The target is a DUF3617 family protein from Sphingomonas, possibly a single domain of it, and the binder is a nanobody. Structures and outcomes here come from prediction alone, with no experiment behind them.

Target sequence: MVSLYVIALVSQADVIGPRHVEPGAWDVVSKVVDITVPGVPGFLVRMARGKSKAEHKRVSQGQGVDALLAPDPEARCRIESQSVADGRYAQTLACPQKKSTPLHIVRSGSYDASGFAGQAIVTGTTPKGALRITLDQRASRIGA

Starting nanobody: EVQLVESGGGLVQAGGSLRLSCVASGIKNWFEVFAWYRQPPGNERDWVATIIAGVTGYADSVKGRFTVSRDNAKNTLYLQMNSLEPEDTATYYCWDLINEIWGQGTLVTVSS

Predicted structure:
Amino acid sequence: MVSLYVIALVSQADVIGPRHVEPGAWDVVSKVVDITVPGVPGFLVRMARGKSKAEHKRVSQGQGVDALLAPDPEARCRIESQSVADGRYAQTLACPQKKSTPLHIVRSGSYDASGFAGQAIVTGTTPKGALRITLDQRASRIGA
Amino acid sequence: EVQLVESGGGLVQAGGSLRLSCVASGIKNWFEVFAWYRQPPGNERDWVATIIAGVTGYADSVKGRFTVSRDNAKNTLYLQMNSLEPEDTATYYCWDLINEIWGQGTLVTVSS
């Protein structure tokens, strides 16, 4: 007769998938690395470096890290490409703007069952010039 | 088309408070790069405050009295103005720095 210890170990191994993250409440924290936006005073750029903003997300049972990478639906971004495999992710988004060309967001980094960490680079063109925003992003679970 | 609509202006006594709103319709500025400006009667527009990715900065003349905040659910930017002075009398504008769009403005009059 197989011991209960052996049965329990086999059961746990069968549940964990390659994109698995724990269900529950999550924060995606974006930290400003750099900002170039036409019309933003240089002193505000210096003050903004290193500051963070959290986006709250919920992961349902059966969802994976893709749920944490999904763009805000209200931004109406289109996923142009997405690759999530072997503990790495890459994503390209196009986010429409009414009076300018779409903003492009290139994200890449690493993930595991405890979340993801990586970088997002936003580029675009405004009537006053090019913009570029570089963010370090980290997802971590904050509760059930 | 993206539109910015300010509201909440009016007549208030010195020492009073007002909260201005700036509602964006259309595609959300998800980087939160907005500014408040004001134009006193007979003067040029002056910078009041800017928010960048959740970081706020203020002109010295309003620091400690004005606070910028955002309501994610309503896609609305706020300017809370406390301890108002007659020198704060102006038309207040919000500005979307990404799309380079101004609102039509809301008048604030502070009486002595």
């Amino acid at each position: 007769m197989v011991s209960l210890y052996v049965i329990a170990l086999v059961s746990q191994a069968d549940v964990i998938g390659p994109r698995h993250v724990e269900p529950g409440a999550w924060d995606v924290v974006s930290k400003v690395v750099d900002i170039t936006v036409p019309g933003v005073p240089g002193f505000l750029v210096r003050m903004a470096r290193g500051k963070s903003k959290a986006e709250h997300k919920r992961v349902s049972q059966g969802q994976g890290v893709d749920a944490l990478l999904a763009p805000d639906p209200e931004a109406r971004c289109r996923i142009e490409s997405q690759s999530v495999a072997d503990g790495r992710y890459a994503q390209t988004l196009a986010c429409p703007q009414k009076k300018s060309t779409p903003l492009h967001i290139v994200r890449s980094g690493s993930y595991d069952a405890s979340g993801f960490a990586g970088q997002a680079i936003v580029t675009g063109t405004t009537p006053k010039g090019a913009l570029r925003i570089t963010l370090d992003q980290r997802a971590s679970r904050i509760g059930a | 088309e993206v539109q910015l609509v300010e509201s909440g202006g009016g007549l208030v006594q010195a020492g009073g408070s007002l909260r201005l709103s700036c509602v964006a319709s259309g595609i959300k500025n998800w980087f939160e790069v907005f500014a408040w400006y004001r134009q006193p009667p007979g003067n040029e527009r002056d910078w009041v405050a800017t928010i960048i990715a959740g970081v706020t900065g203020y002109a010295d003349s309003v620091k400690g009295r004005f606070t910028v905040s955002r309501d994610n659910a309503k896609n609305t930017l706020y300017l809370q103005m406390n301890s108002l002075e007659p020198e704060d009398t102006a038309t207040y504008y919000c500005w979307d720095l990404i799309n380079e769009i101004w609102g039509q403005g809301t008048l604030v009059t502070v009486s002595s």

Residues are numbered sequentially along each chain, not by an antibody scheme. The binder's CDR1 rests Trp30 and Phe31 on hydrophobic strand residues of the target, including Leu103, Ile105 and Ile133. CDR2 lies against target Ile35, Leu44 and Ala48, while CDR3 reaches loops bearing target Val40, Lys99 and Lys128.

The first design, Ile52Thr with Leu97Pro, is computed to be unfavorable. Binder Ile52 originally meets target Ile35, and binder Leu97 meets target Val40, but the variant cannot be placed reliably. Threonine offers less hydrophobic surface and proline restricts the backbone, so either could be responsible.

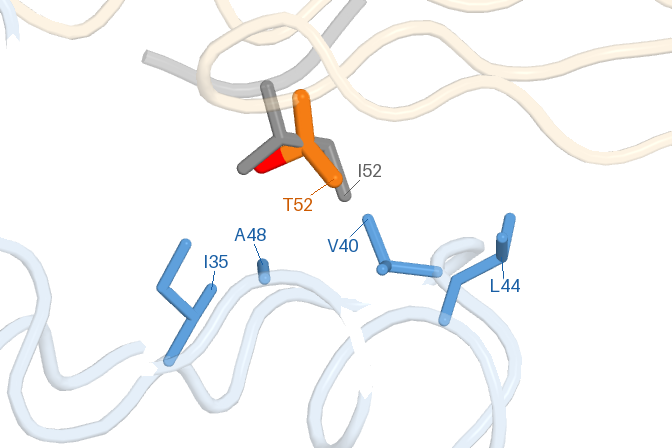
Ile52Thr near target Ile35, Val40, Leu44 and Ala48, with the old side chain gray, the new one orange and the target's residues blue. The close-ups each come from a single predicted structure, whose polar contacts are dashed; the description keeps to bonds found in a majority of the models.

Ala53Asp with Asn99Leu is expected to reduce affinity, and its position on the target is uncertain. Binder Ala53 only grazes target Val32 and Lys53, as binder Asn99 does target Gln97 and Ser100. Such light contacts do not explain the result.

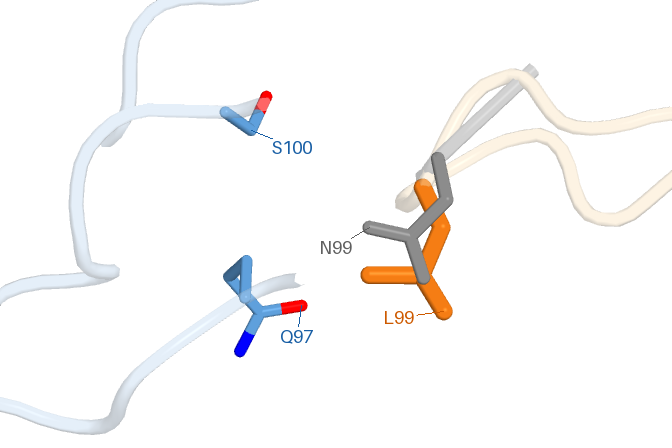
Asn99Leu beside target Gln97 and Ser100.

Trp30Tyr with Ala53Leu is expected to enhance affinity. Like the tryptophan, binder Tyr30 contacts target Ile105, but it also reaches Val122 and hydrogen-bonds to Gln137, so it may suit a hydrophobic patch with a polar rim. Binder Leu53 now leans on target Lys53. Both mutations are carried forward.

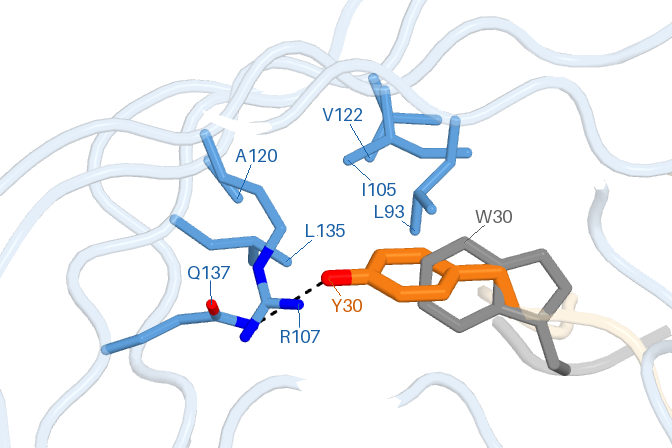
Trp30Tyr among target Ile105, Val122 and Gln137.

Against this new best design so far, Asn99Arg with Ile101Met is computed to be unfavorable. Binder residue 99 trades a hydrogen bond to the backbone of target Lys98 for one to target Gln97, and binder residue 101 loses its contact with that lysine. Arginine's positive charge may also sit poorly beside a loop carrying lysines.

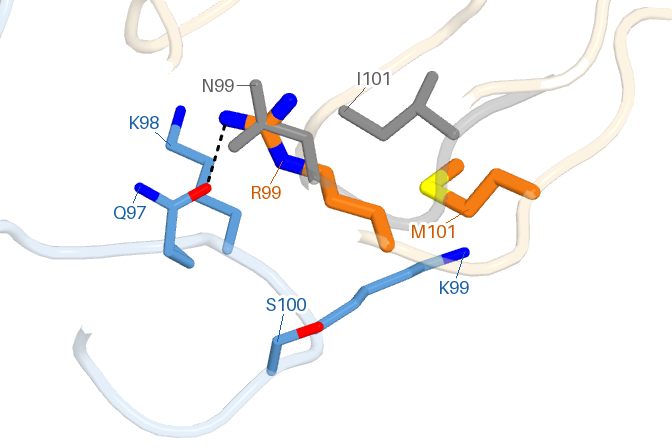
Asn99Arg and Ile101Met along target Gln97, Lys98, Lys99 and Ser100.

Phe31Arg with Asn99Val is expected to reduce affinity sharply, and no dependable binding mode emerges. Charge replaces the binder ring that lay against target Ile35 and Ile133. Valine's side chain, meanwhile, cannot hydrogen-bond to the backbone of target Lys98.

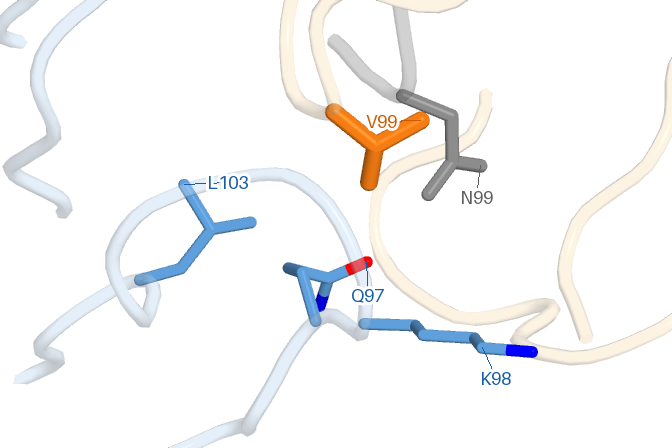
Asn99Val near target Gln97, Lys98 and Leu103.

The pair Tyr30Asp and Asn99Tyr is computed to be strongly unfavorable, again with an uncertain placement. Aspartate is probably costly against target Ile105 and Val122, where the binder's tyrosine sat. A bulky ring at binder position 99 may also disturb the hydrogen bond to target Lys98.

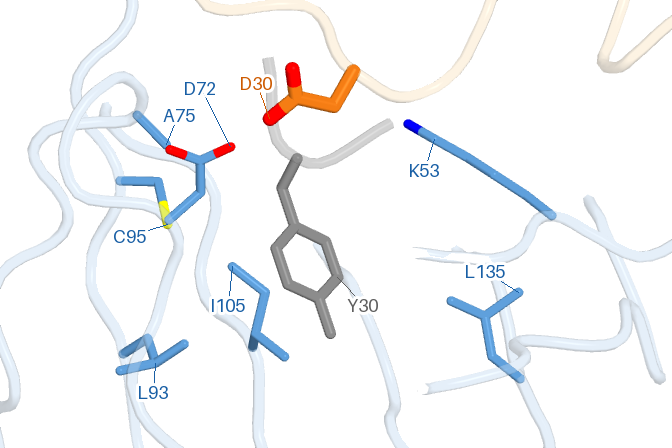
Tyr30Asp, laid onto the earlier design's pose, near target Leu93, Cys95, Ile105 and Leu135.

A large drop in affinity is expected from Phe31Asn with Ile98Phe, which the prediction cannot seat convincingly. Small, polar asparagine is a poor substitute for a ring against target Ile35 and Ile133. Phenylalanine might also crowd the spot where binder Ile98 meets target Leu103.

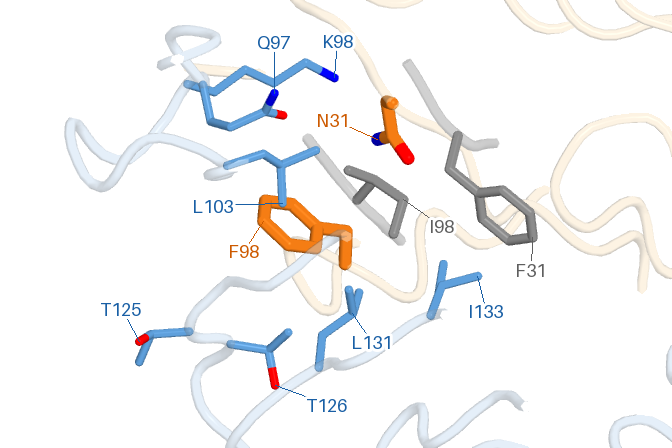
Ile98Phe and Phe31Asn near target Leu103, Thr126, Leu131 and Ile133.

Ile52Leu with Leu97Gln is computed to be favorable. Binder residue 52 extends its contact from target Ala48 to Ile35, Leu44 and Val45 as well, suggesting that leucine's branching fits better. Binder Leu97 lay against target Val37 and Gly39, whereas glutamine touches Val40 and hydrogen-bonds to the Gly39 backbone. Both mutations join the best design so far.

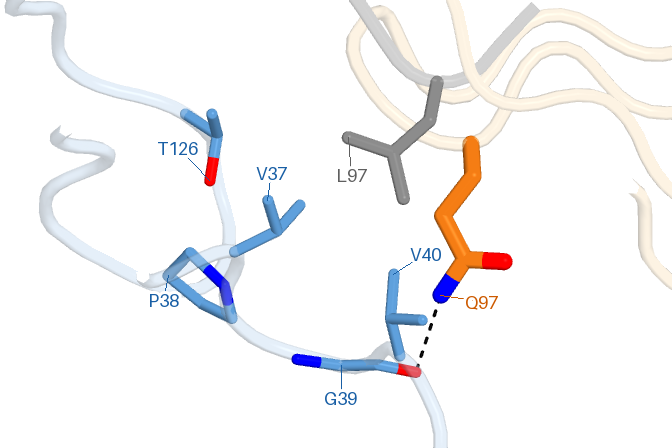
Leu97Gln beside target Val37, Pro38, Gly39 and Val40.

Phe31Met with Leu52Ser is expected to reduce affinity greatly, and the complex is too uncertain to read. Methionine is hydrophobic but lacks the rigid ring that contacts target Val37, Leu131 and Ile133. Serine is probably too small and polar to replace binder Leu52 against target Ile35 and the nearby helix.

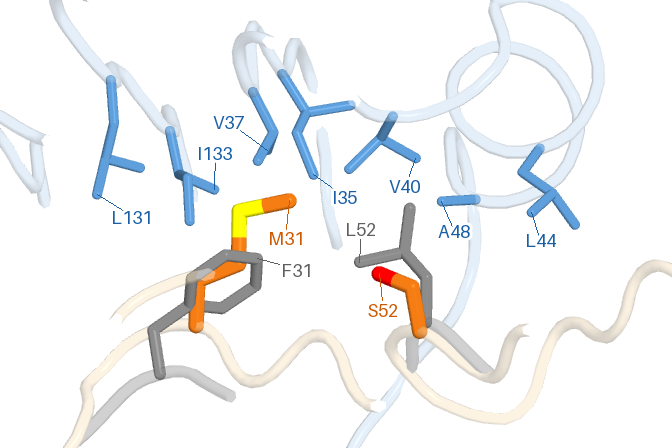
Phe31Met and Leu52Ser, laid onto the earlier design's pose, near target Ile35, Val37, Leu44 and Ile133.

Combining Lys28His with Asn99Leu is computed to be highly unfavorable. Binder residue 28 remains peripheral, but residue 99 loses its hydrogen bonds to the backbone of target Lys98, Lys99 and Ser100 and merely brushes Pro127. The salt bridge from binder Asp96 to target Lys98 also disappears, so a loosened grip on this loop is the likelier cause.

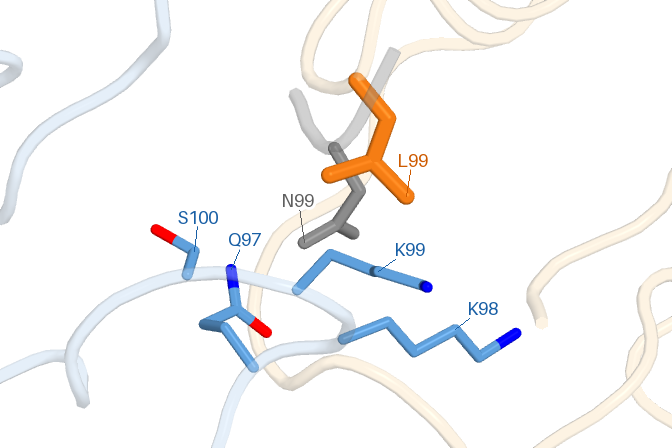
Asn99Leu alongside target Gln97, Lys98, Lys99 and Ser100.

For Ile27Met with Phe31Ser, affinity is expected to fall steeply. Binder Met27 keeps the contact with target Pro96 and adds Arg76. Binder Ser31, however, makes no lasting contact where the ring met target Val37, Leu131 and Ile133, and neighboring Tyr30 loses target Leu103 and Val122. Removing the ring plausibly does most of the damage.

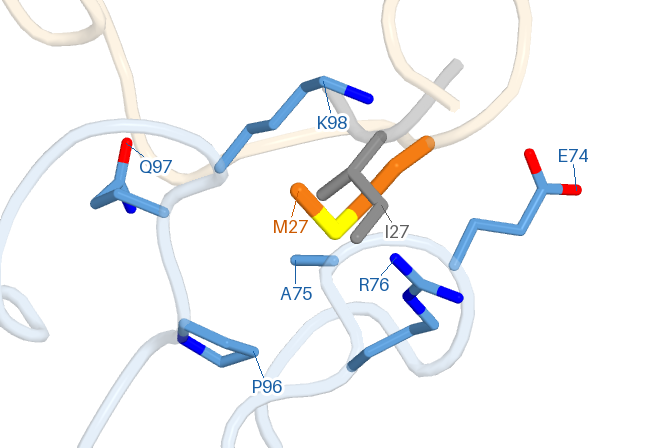
Ile27Met near target Arg76, Pro96 and Lys98.

Tyr30Leu with Leu52Phe is computed to be unfavorable. Binder residue 30 retains target Ile105 but gives up Cys95, Leu103 and Val122, suggesting that hydrophobicity alone is insufficient here. Binder Phe52 contacts much the same surface as leucine, exchanging target Val45 for Val40.

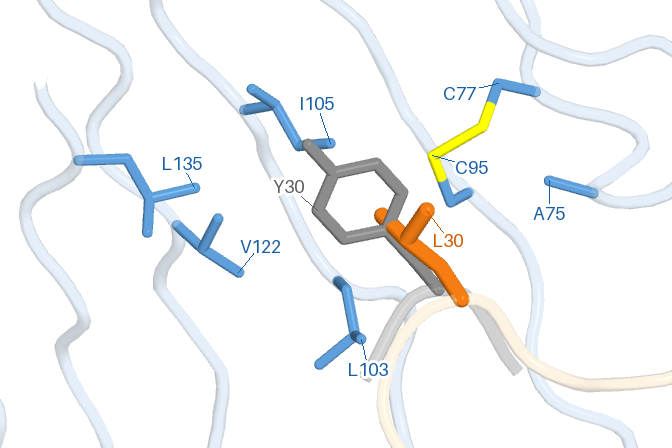
Tyr30Leu among target Cys95, Leu103, Ile105 and Val122.

Tyr30Arg with Thr56Tyr is expected to reduce affinity. Binder Arg30 forms a salt bridge with target Glu55 but abandons the hydrophobic patch around Leu103 and Ile105, apparently a poor trade. Binder residue 56 only skims the target helix near Leu44, before and after.

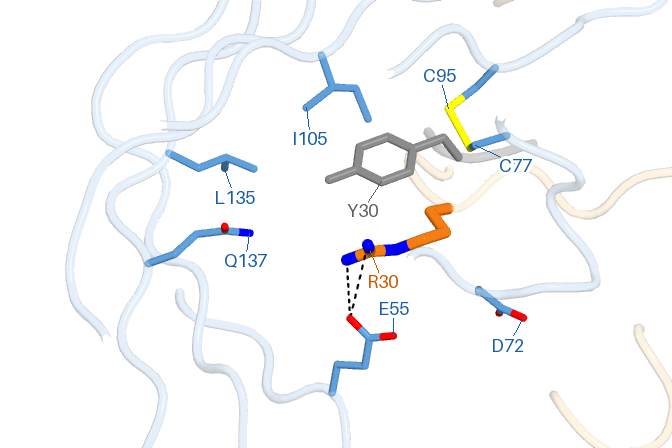
Tyr30Arg near target Glu55, Cys95 and Ile105.

The design with Ile98Gln and Asn99His is computed to be unfavorable. Binder residue 98 loses its contact with target Thr126. Binder His99 still touches target Lys98 but lacks asparagine's hydrogen bonds to that loop's backbone, perhaps because a ring cannot present its polar atoms in the same places.

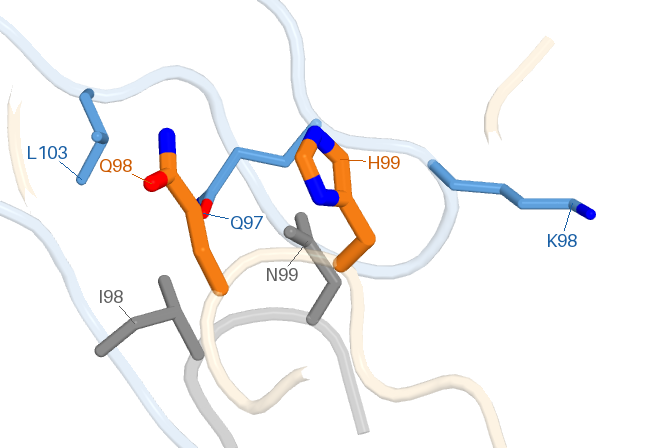
Asn99His and Ile98Gln near target Gln97, Lys98 and Leu103, with the old binder laid onto the new pose.

Thr50Ser with Leu53Tyr is expected to leave affinity about the same and is not kept. Binder Tyr53 lies against target Ser30, Val32, Lys53 and Leu135, where leucine made only glancing contact. But binder residue 50, now missing a methyl group, slackens against target Leu44, and CDR1 loses contacts too. Gains and losses may cancel.

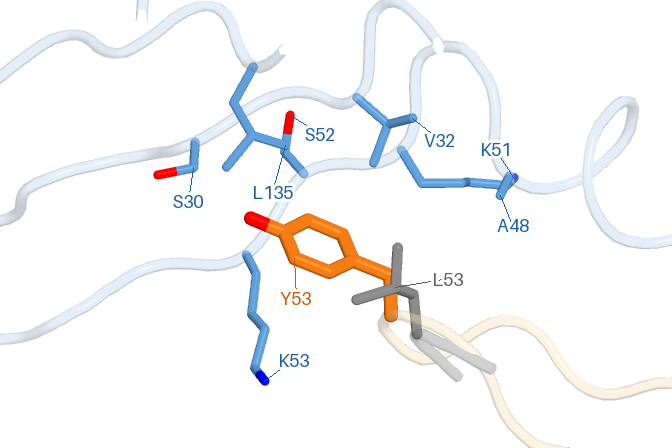
Leu53Tyr near target Ser30, Val32, Lys53 and Leu135.

Tyr30Ile with Asn99Glu is computed to be favorable. Binder Ile30 loses target Val122 but holds Cys95, Leu103 and Ile105, more of the patch than leucine held. Binder Glu99 preserves the backbone hydrogen bonds to target Lys98, Lys99 and Ser100 and adds one to the serine's side chain. Its negative charge plausibly suits the lysines as well. Both mutations are kept.

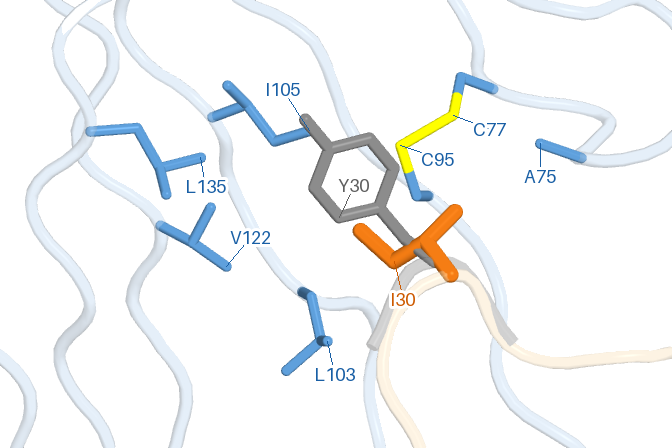
Tyr30Ile among target Cys95, Leu103, Ile105 and Val122.

Ile98Asn with Glu100Asp is expected to enhance affinity, and both are carried forward. Binder Asn98 settles against target Thr126, which isoleucine only brushed in the preceding design. Binder Asp100 stays on target Pro127 but loses the salt bridge to Lys128. Elsewhere, binder Trp95 gains contact with target Lys128, and binder Val33 and Leu52 with target Val40, though Leu52 loses other partners. These mixed changes do not clearly explain the gain.

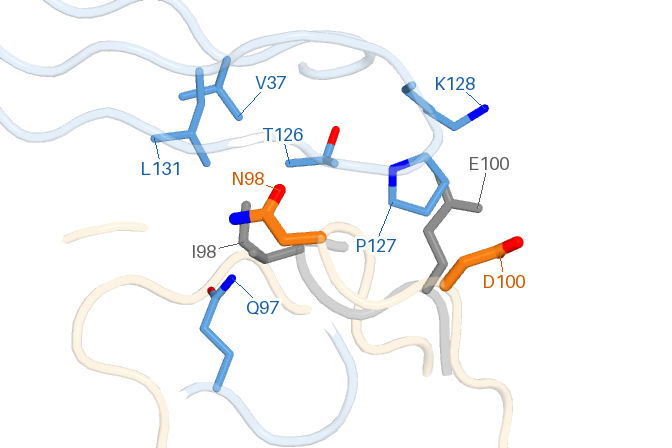
Ile98Asn and Glu100Asp near target Thr126, Pro127 and Lys128.

That design is the best overall, with a confidently predicted interface and an expected affinity far above the start's. It carries Trp30Ile, Ile52Leu, Ala53Leu, Leu97Gln, Ile98Asn, Asn99Glu and Glu100Asp.

Final nanobody: EVQLVESGGGLVQAGGSLRLSCVASGIKNIFEVFAWYRQPPGNERDWVATILLGVTGYADSVKGRFTVSRDNAKNTLYLQMNSLEPEDTATYYCWDQNEDIWGQGTLVTVSS

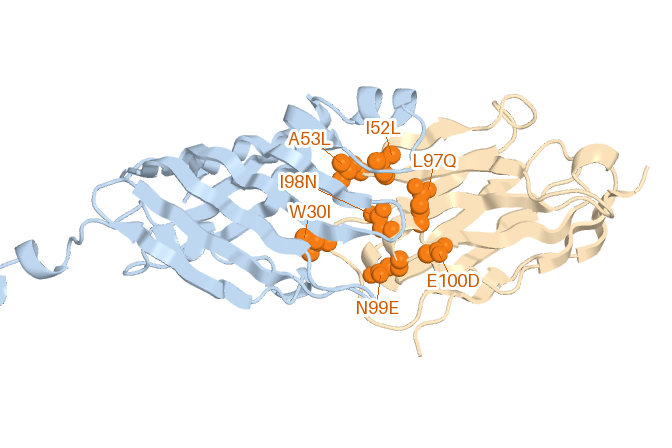
The final complex, with the target pale blue, the binder pale orange and the side chains that differ from the start as orange spheres.

Because the mutations come in pairs, the lessons for single positions are inferences. The predictions favor a hydrophobic anchor in CDR1. Binder Phe31 covers target Ile35, Val37, Leu131 and Ile133, and every design that replaces it is computed to be strongly unfavorable. Binder position 30 needs a side chain shaped to cover target Cys95, Leu103 and Ile105: isoleucine and tyrosine appear in improved designs, while leucine and charged residues appear in poorer ones. At binder position 52, near target Val40 and the adjoining helix, leucine is favored over small polar residues or phenylalanine.

In CDR3, the predictions favor polar side chains that fit the target's loops. Binder Gln97 hydrogen-bonds to the backbone of target Gly39, and binder Asn98 and Asp100 lie against target Thr126 and Pro127. Binder Glu99, like asparagine before it, hydrogen-bonds to the backbone of target Lys98 through Ser100, while binder Glu32 and Asp96 pair with that lysine's charge. The predictions argue against hydrophobic, aromatic or positive side chains at binder position 99, and against trading the hydrophobic contacts of CDR1 for charged ones.